User: The target is a multiubiquitin domain-containing protein from Actinomycetes.

Target sequence: MTATASTVKGKPNTVINIHINDEHYKVTRGAMTGAELAQLAGVPVGNQLFLEVPGAGDDRPIAPAETVELKSGMRFYDVPVGNLG

Starting nanobody, numbered sequentially: QVQLQESGGGLVQAGGSLRLSCAASGTLFSDNAMGWYRQAPGKEREFVATILKGGYALYADSVKGRFTISRDNAKNTVYLQMNSLKPEDTAVYYCAVIQVGGRTEIYWGQGTQVTVSS

The two are predicted to dock like this:
């Protein structure tokens, strides 16, 4: 799934390519919050979002209000923390 | 293929403690998140705790301060220490492997019954 927000704030000529739950997204913003990333990918806002960090340590948790400076190649995923109805 | 076997469930009085274990076999244990979910009769399966490969842990609000999740990657085992148990903790507890980093998939164990009597 690809979503473009070229009329939103940020650097209007920069296309940033990220993945959320292994789906590709093209964005034109240089930063997004955890809640905005969750909304973009259509995942429950209550789930915990993570940014993949290469190596043996844990991935970085992203709070809903936390702003992430986006760079192409970033990969995000969520972990279910609600009812699995 | 991943196989999960829970153990440690049983009957306990309110205020008591239990320690659940879940042994995983197959590939990818050390690269995945592990978790515990629970399901009481007539209710949806709900999140209890998750632990990432390096030890970062998440807990449901209802169990924070009472339950502790841990993992031993050398033994391919995840644990849930449950203290200060209440009757509302009564449920079947399911171990889960949460495959992350790509499309999220959850692999479930068979479950172990925890019954907390007043």
């Amino acid at each position: 799934m690809t979503a473009t927000a070229s009329t939103v704030k940020g650097k209007p000529n920069t296309v940033i390519n990220i993945h959320i739950n292994d789906e590709h997204y093209k964005v034109t913003r240089g930063a997004m919050t955890g809640a905005e990333l969750a909304q973009l990918a259509g995942v429950p806002v209550g789930n915990q979002l993570f940014l993949e960090v290469p190596g043996a340590g844990d991935d970085r948790p992203i709070a809903p209000a936390e702003t992430v400076e986006l760079k192409s190649g970033m990969r995000f995923y969520d972990v279910p923390v609600g009812n699995l109805g | 293929q991943v196989q999960l076997q829970e153990s440690g469930g049983g009957l306990v009085q309110a205020g008591g403690s239990l320690r659940l274990s879940c042994a995983a076999s197959g590939t990818l244990f050390s690269d995945n998140a592990m978790g515990w979910y629970r399901q009481a009769p007539g209710k949806e399966r709900e999140f209890v705790a998750t632990i990432l490969k390096g030890g970062y842990a998440l807990y449901a609000d209802s169990v924070k301060g009472r339950f502790t999740i841990s993992r031993d990657n050398a033994k391919n085992t995840v644990y849930l220490q449950m203290n200060s148990l209440k009757p509302e903790d009564t449920a079947v507890y399911y171990c889960a492997v949460i495959q992350v980093g790509g499309r999220t998939e959850i692999y479930w164990g068979q479950g172990t019954q925890v019954t907390v009597s007043s």

All structures and binding outcomes here are computed, not measured.

What do the binder mutations L58->R and T104->S do as a first step?

Reply: Predicted binding is weaker, so the starting design remains the current lead. Originally, L58 in CDR2 rests against target Q48, F50 and V79, and T104 in CDR3 against target P80. The mutant cannot be placed reliably, so its contacts offer no explanation.

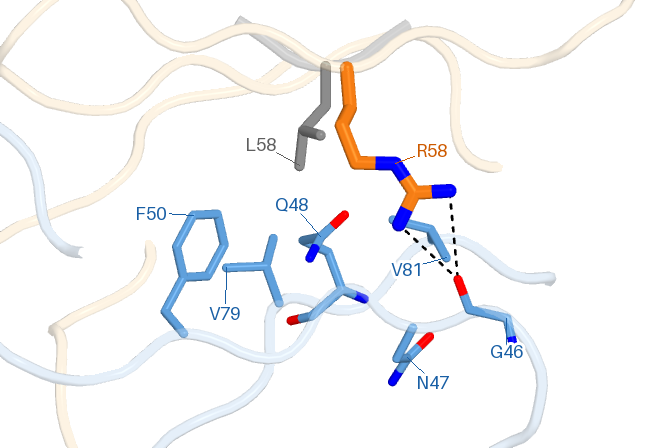
L58->R near target Q48, F50 and V79, with the old side chain gray, the new one orange and target residues blue. The close-ups each come from a single predicted structure, whose polar contacts are dashed; only those that persist from model to model count as bonds in the text.

User: What about A33->P with I98->T?

Reply: This is a better predicted binder and becomes the current lead. In CDR1, A33 has no consistent partner, whereas proline meets target Y77 and V79. CDR3 position 98 goes from grazing target P80 to grazing D78 and V79, and binder F47 gains a backbone hydrogen bond with target G82. Proline's ring may suit this nonpolar patch, though neither mutation is tested alone.

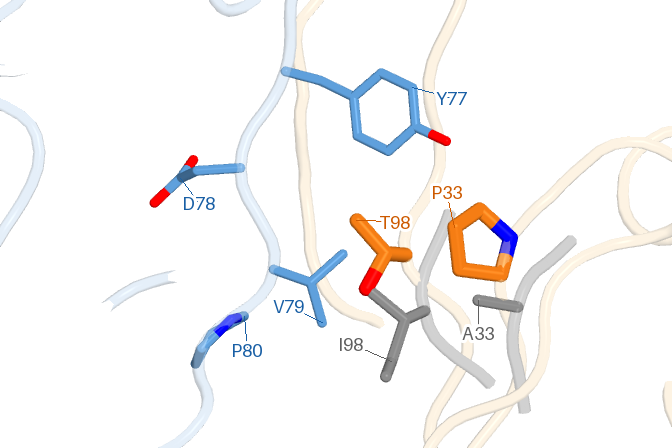
A33->P and I98->T beside target Y77, D78, V79 and P80.

User: And G101->R?

Reply: Predicted binding is stronger, and the mutation is kept. The CDR3 glycine only brushes target E52 and R75. Arginine forms a salt bridge with E52 and lies against R75, apparently outweighing the repulsion between like charges.

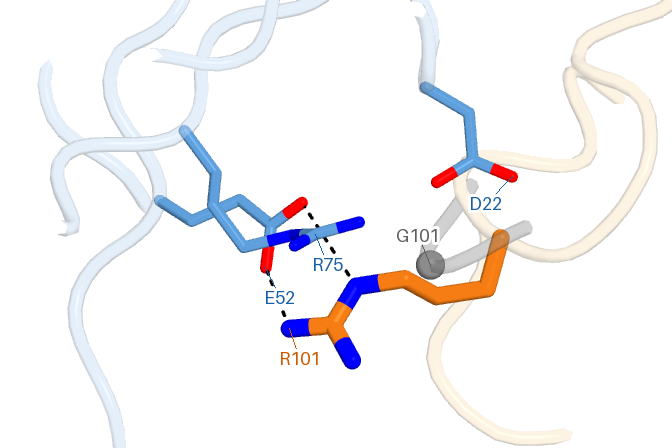
G101->R with target E52 and R75.

User: How does L58->S fare?

Reply: It is predicted to be highly damaging and is dropped. Leucine touches target Q48, while serine finds no lasting partner. Binder E44 also loses target N83, and binder F47 loses target G82, suggesting that leucine helps seat the neighboring framework.

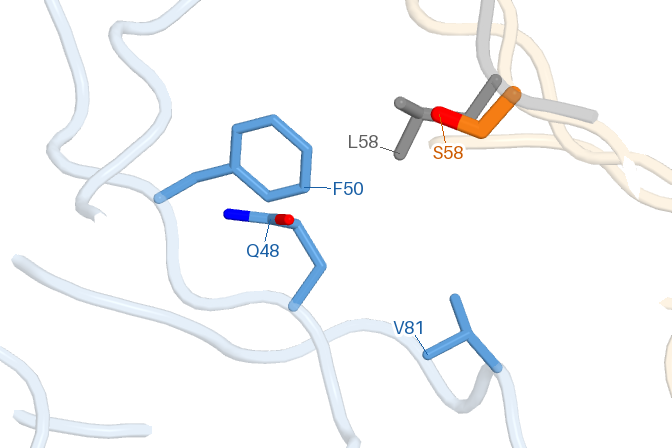
L58->S near target Q48, F50 and V81.

User: What happens with T50->L and T104->G?

Reply: The pair is predicted to stabilize the complex and joins the current lead. In CDR2, leucine keeps threonine's contact with target V79 and adds target F50, plausibly covering more hydrophobic surface. Glycine gives up T104's hydrogen bonds to the backbone of target N21 and D22, while binder R103 gains a salt bridge with target E23. Either mutation could be responsible.

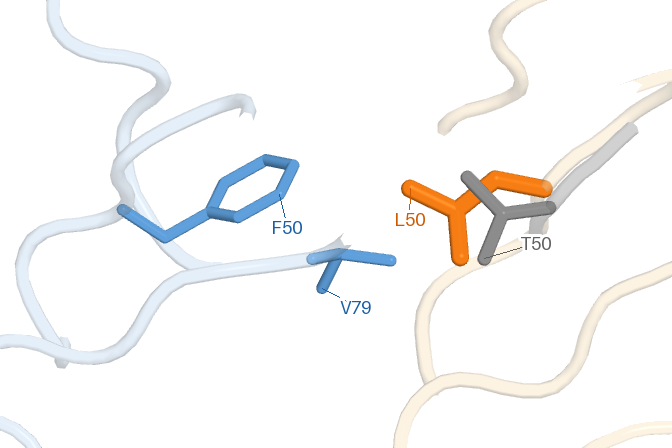
T50->L beside target F50 and V79.

User: And P33->M with G54->H?

Reply: Predicted binding is much weaker, so neither stays. Methionine keeps target Y77 and adds V79. In CDR2, histidine retains glycine's backbone hydrogen bond to target D58 and presses against target G57 and D58. However, binder F47 loses target G82, and binder Y37 loses its packing against target P80. The added bulk may shift the framework.

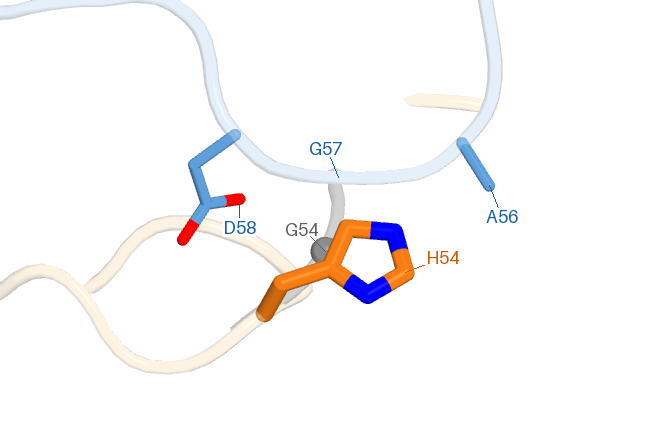
G54->H near target A56, G57 and D58.

User: What do L58->W and R103->K give?

Reply: They give a poorer predicted binder, and the current lead stands. Lysine preserves the CDR3 salt bridge with target E23. Where leucine skims target Q48 and V81, tryptophan sits against Q48, F50 and P61. Binder Y56 loses those last two partners, so the large ring may compete with it.

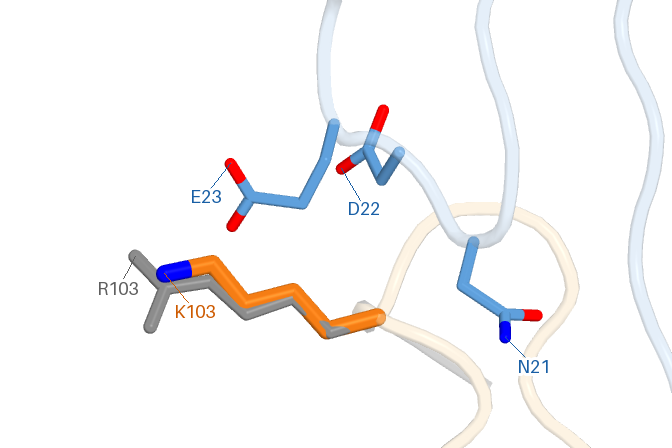
R103->K with target N21, D22 and E23.

User: How about L58->N with R103->Y?

Reply: These are predicted to destabilize the complex and are set aside. Asparagine keeps only a faint touch on target V81. Tyrosine lies against target D22 and E23 but cannot replace arginine's salt bridge, and binder L50 loses target F50. The lost charge and lost packing may both matter.

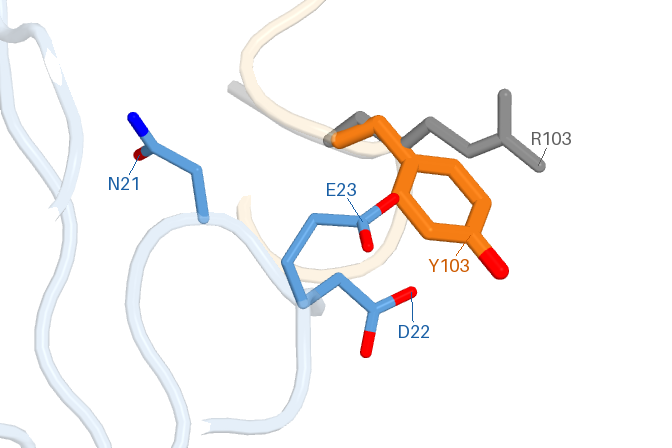
R103->Y with target N21, D22 and E23.

User: What about L58->H and V100->H?

Reply: The result is a far poorer predicted binder, which is discarded. H58 leans more firmly on target V81 than leucine does. In CDR3, H100 keeps valine's contacts with target E52 and Y77 and adds a hydrogen bond to E52. These contacts do not explain the decline.

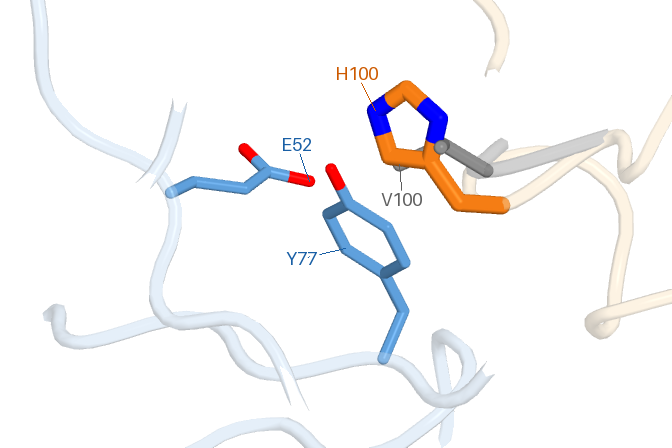
V100->H beside target E52 and Y77.

User: And P33->A with V100->T?

Reply: Predicted binding weakens, so proline and valine stay. Alanine loses target Y77 and only grazes V79, while threonine keeps target Y77 but loses E52. Binder L50 also parts from target F50. A smaller side chain and a more polar one probably fit this surface less snugly.

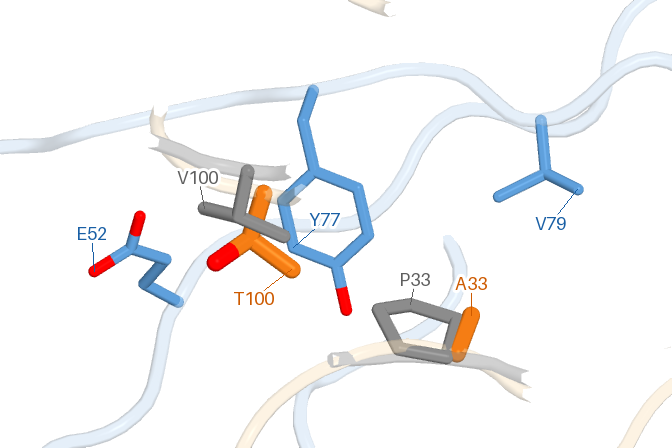
P33->A and V100->T near target E52, Y77 and V79.

User: What comes of V100->E and G104->N?

Reply: This step is predicted to destabilize the complex severely and is not kept. Asparagine meets target N21 more closely than glycine does, but glutamate loses valine's hold on target E52 and Y77. Binder R101 also loses its salt bridge and its contact with target R75. Repulsion between the new glutamate and target E52 is a plausible cause, though it is not isolated.

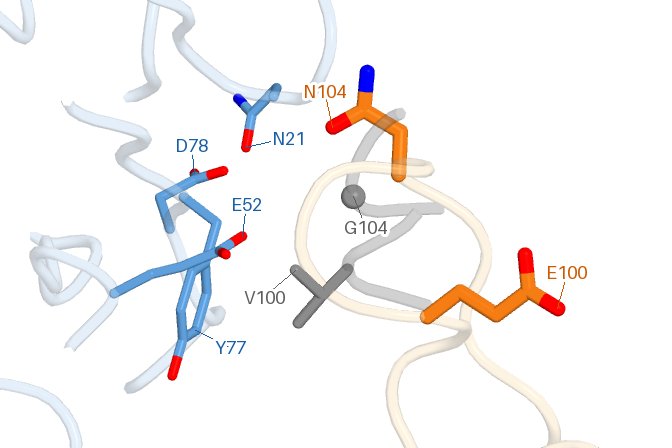
V100->E and G104->N with target N21, E52 and Y77.

User: How does R101->Y compare?

Reply: It is predicted to be damaging, so arginine remains. Tyrosine still touches target R75, and it both contacts and hydrogen bonds to target E52. That neutral pairing seems to be worth less than the salt bridge it replaces.

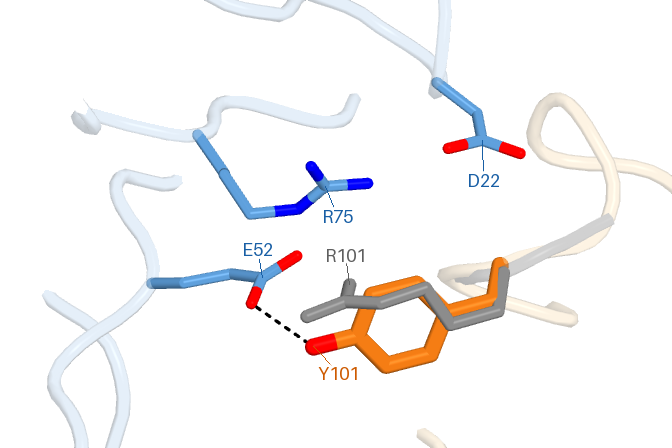
R101->Y beside target E52 and R75.

User: And L50->F?

Reply: It is predicted to be tolerated, with binding about unchanged, and the current lead keeps leucine. Phenylalanine retains target F50 and V79 and reaches target Q48 and V81, while binder L52 loses target D59. The site appears to accept a larger hydrophobic group without rewarding it.

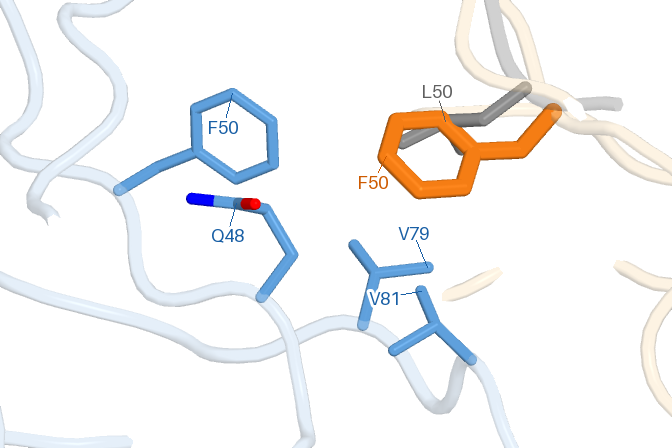
Binder L50->F among target Q48, F50, V79 and V81.

User: What about Y56->R with T98->Q?

Reply: Predicted binding is weaker, and both are dropped. In CDR2, arginine keeps tyrosine's contacts with target D58 and P61 but loses target F50. Glutamine touches target V79, as threonine does, and adds a hydrogen bond to the backbone of target D78. Binder K53 gains a salt bridge with target D59. Lost aromatic packing may outweigh these gains, or glutamine may carry its own cost.

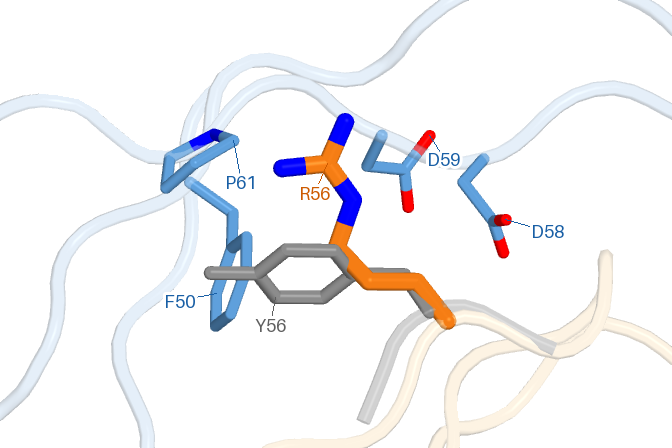
Y56->R near target F50, D58 and P61.

User: What if T98->Q comes with L50->T?

Reply: That makes a poorer predicted binder, leaving the current lead in place. Glutamine again bonds to target D78, but threonine at 50 keeps only target V79, losing target F50. Framework packing against target P80 and G82 also goes. Reduced hydrophobic contact may contribute, although glutamine is never tested alone.

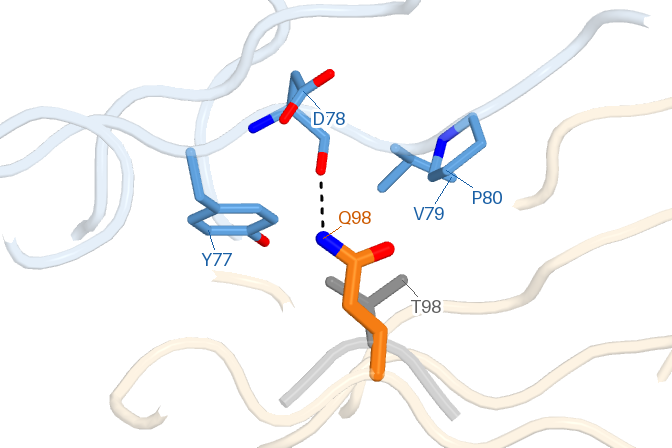
T98->Q beside target D78 and V79.

User: And L58->F?

Reply: It is predicted to destabilize the complex, so leucine stays. Phenylalanine trades light contacts with target Q48 and V81 for packing against target F50 and P61, both of which binder Y56 loses. As with tryptophan, the ring seems to displace a useful neighbor.

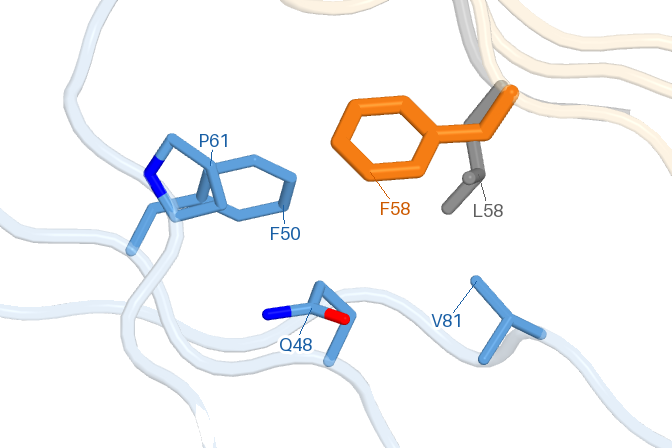
L58->F near target Q48, F50, P61 and V81.

User: Which design comes out best, and what does this target want?

Reply: The best carries A33->P, T50->L, I98->T, G101->R and T104->G. Its predicted binding is much stronger than the starting design's, and its interface is modelled with confidence.

Final sequence: QVQLQESGGGLVQAGGSLRLSCAASGTLFSDNPMGWYRQAPGKEREFVALILKGGYALYADSVKGRFTISRDNAKNTVYLQMNSLKPEDTAVYYCAVTQVRGRGEIYWGQGTQVTVSS

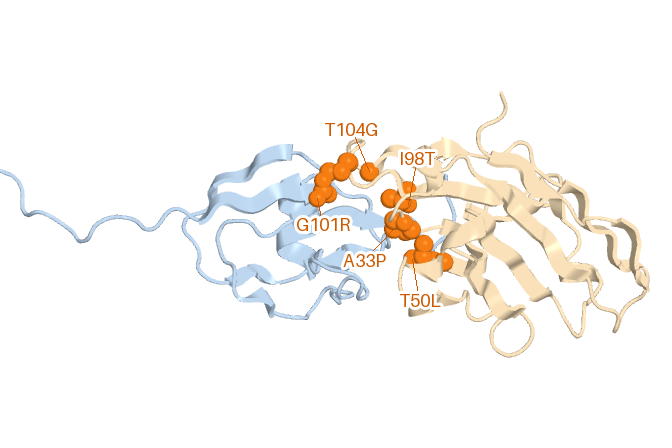
The whole complex, with the target pale blue, the binder pale orange and the mutated side chains as orange spheres.

The predictions favor covering target F50, Y77 and V79 with largely nonpolar groups: proline at binder position 33, leucine or phenylalanine at 50, tyrosine at 56 and valine at 100, alongside a compact threonine at 98. They also favor positive charges at 101 and 103, facing target E52 and E23, with glycine at 104. Several of these preferences rest on paired mutations.

In the modelled interface, the backbone of binder residues 53 to 56 holds target D58, while framework Y37, E44, R45, F47 and W108 grip the target stretch from P80 to L84. Leucine is preferred at binder position 58 despite its light contact, with both serine and phenylalanine faring worse.

The predictions argue against losing the charge at 101 and, less directly, against polar or acidic residues at 100 and added bulk at 33 and 54 together. They favor preserving established contacts over adding new ones at a neighbor's expense.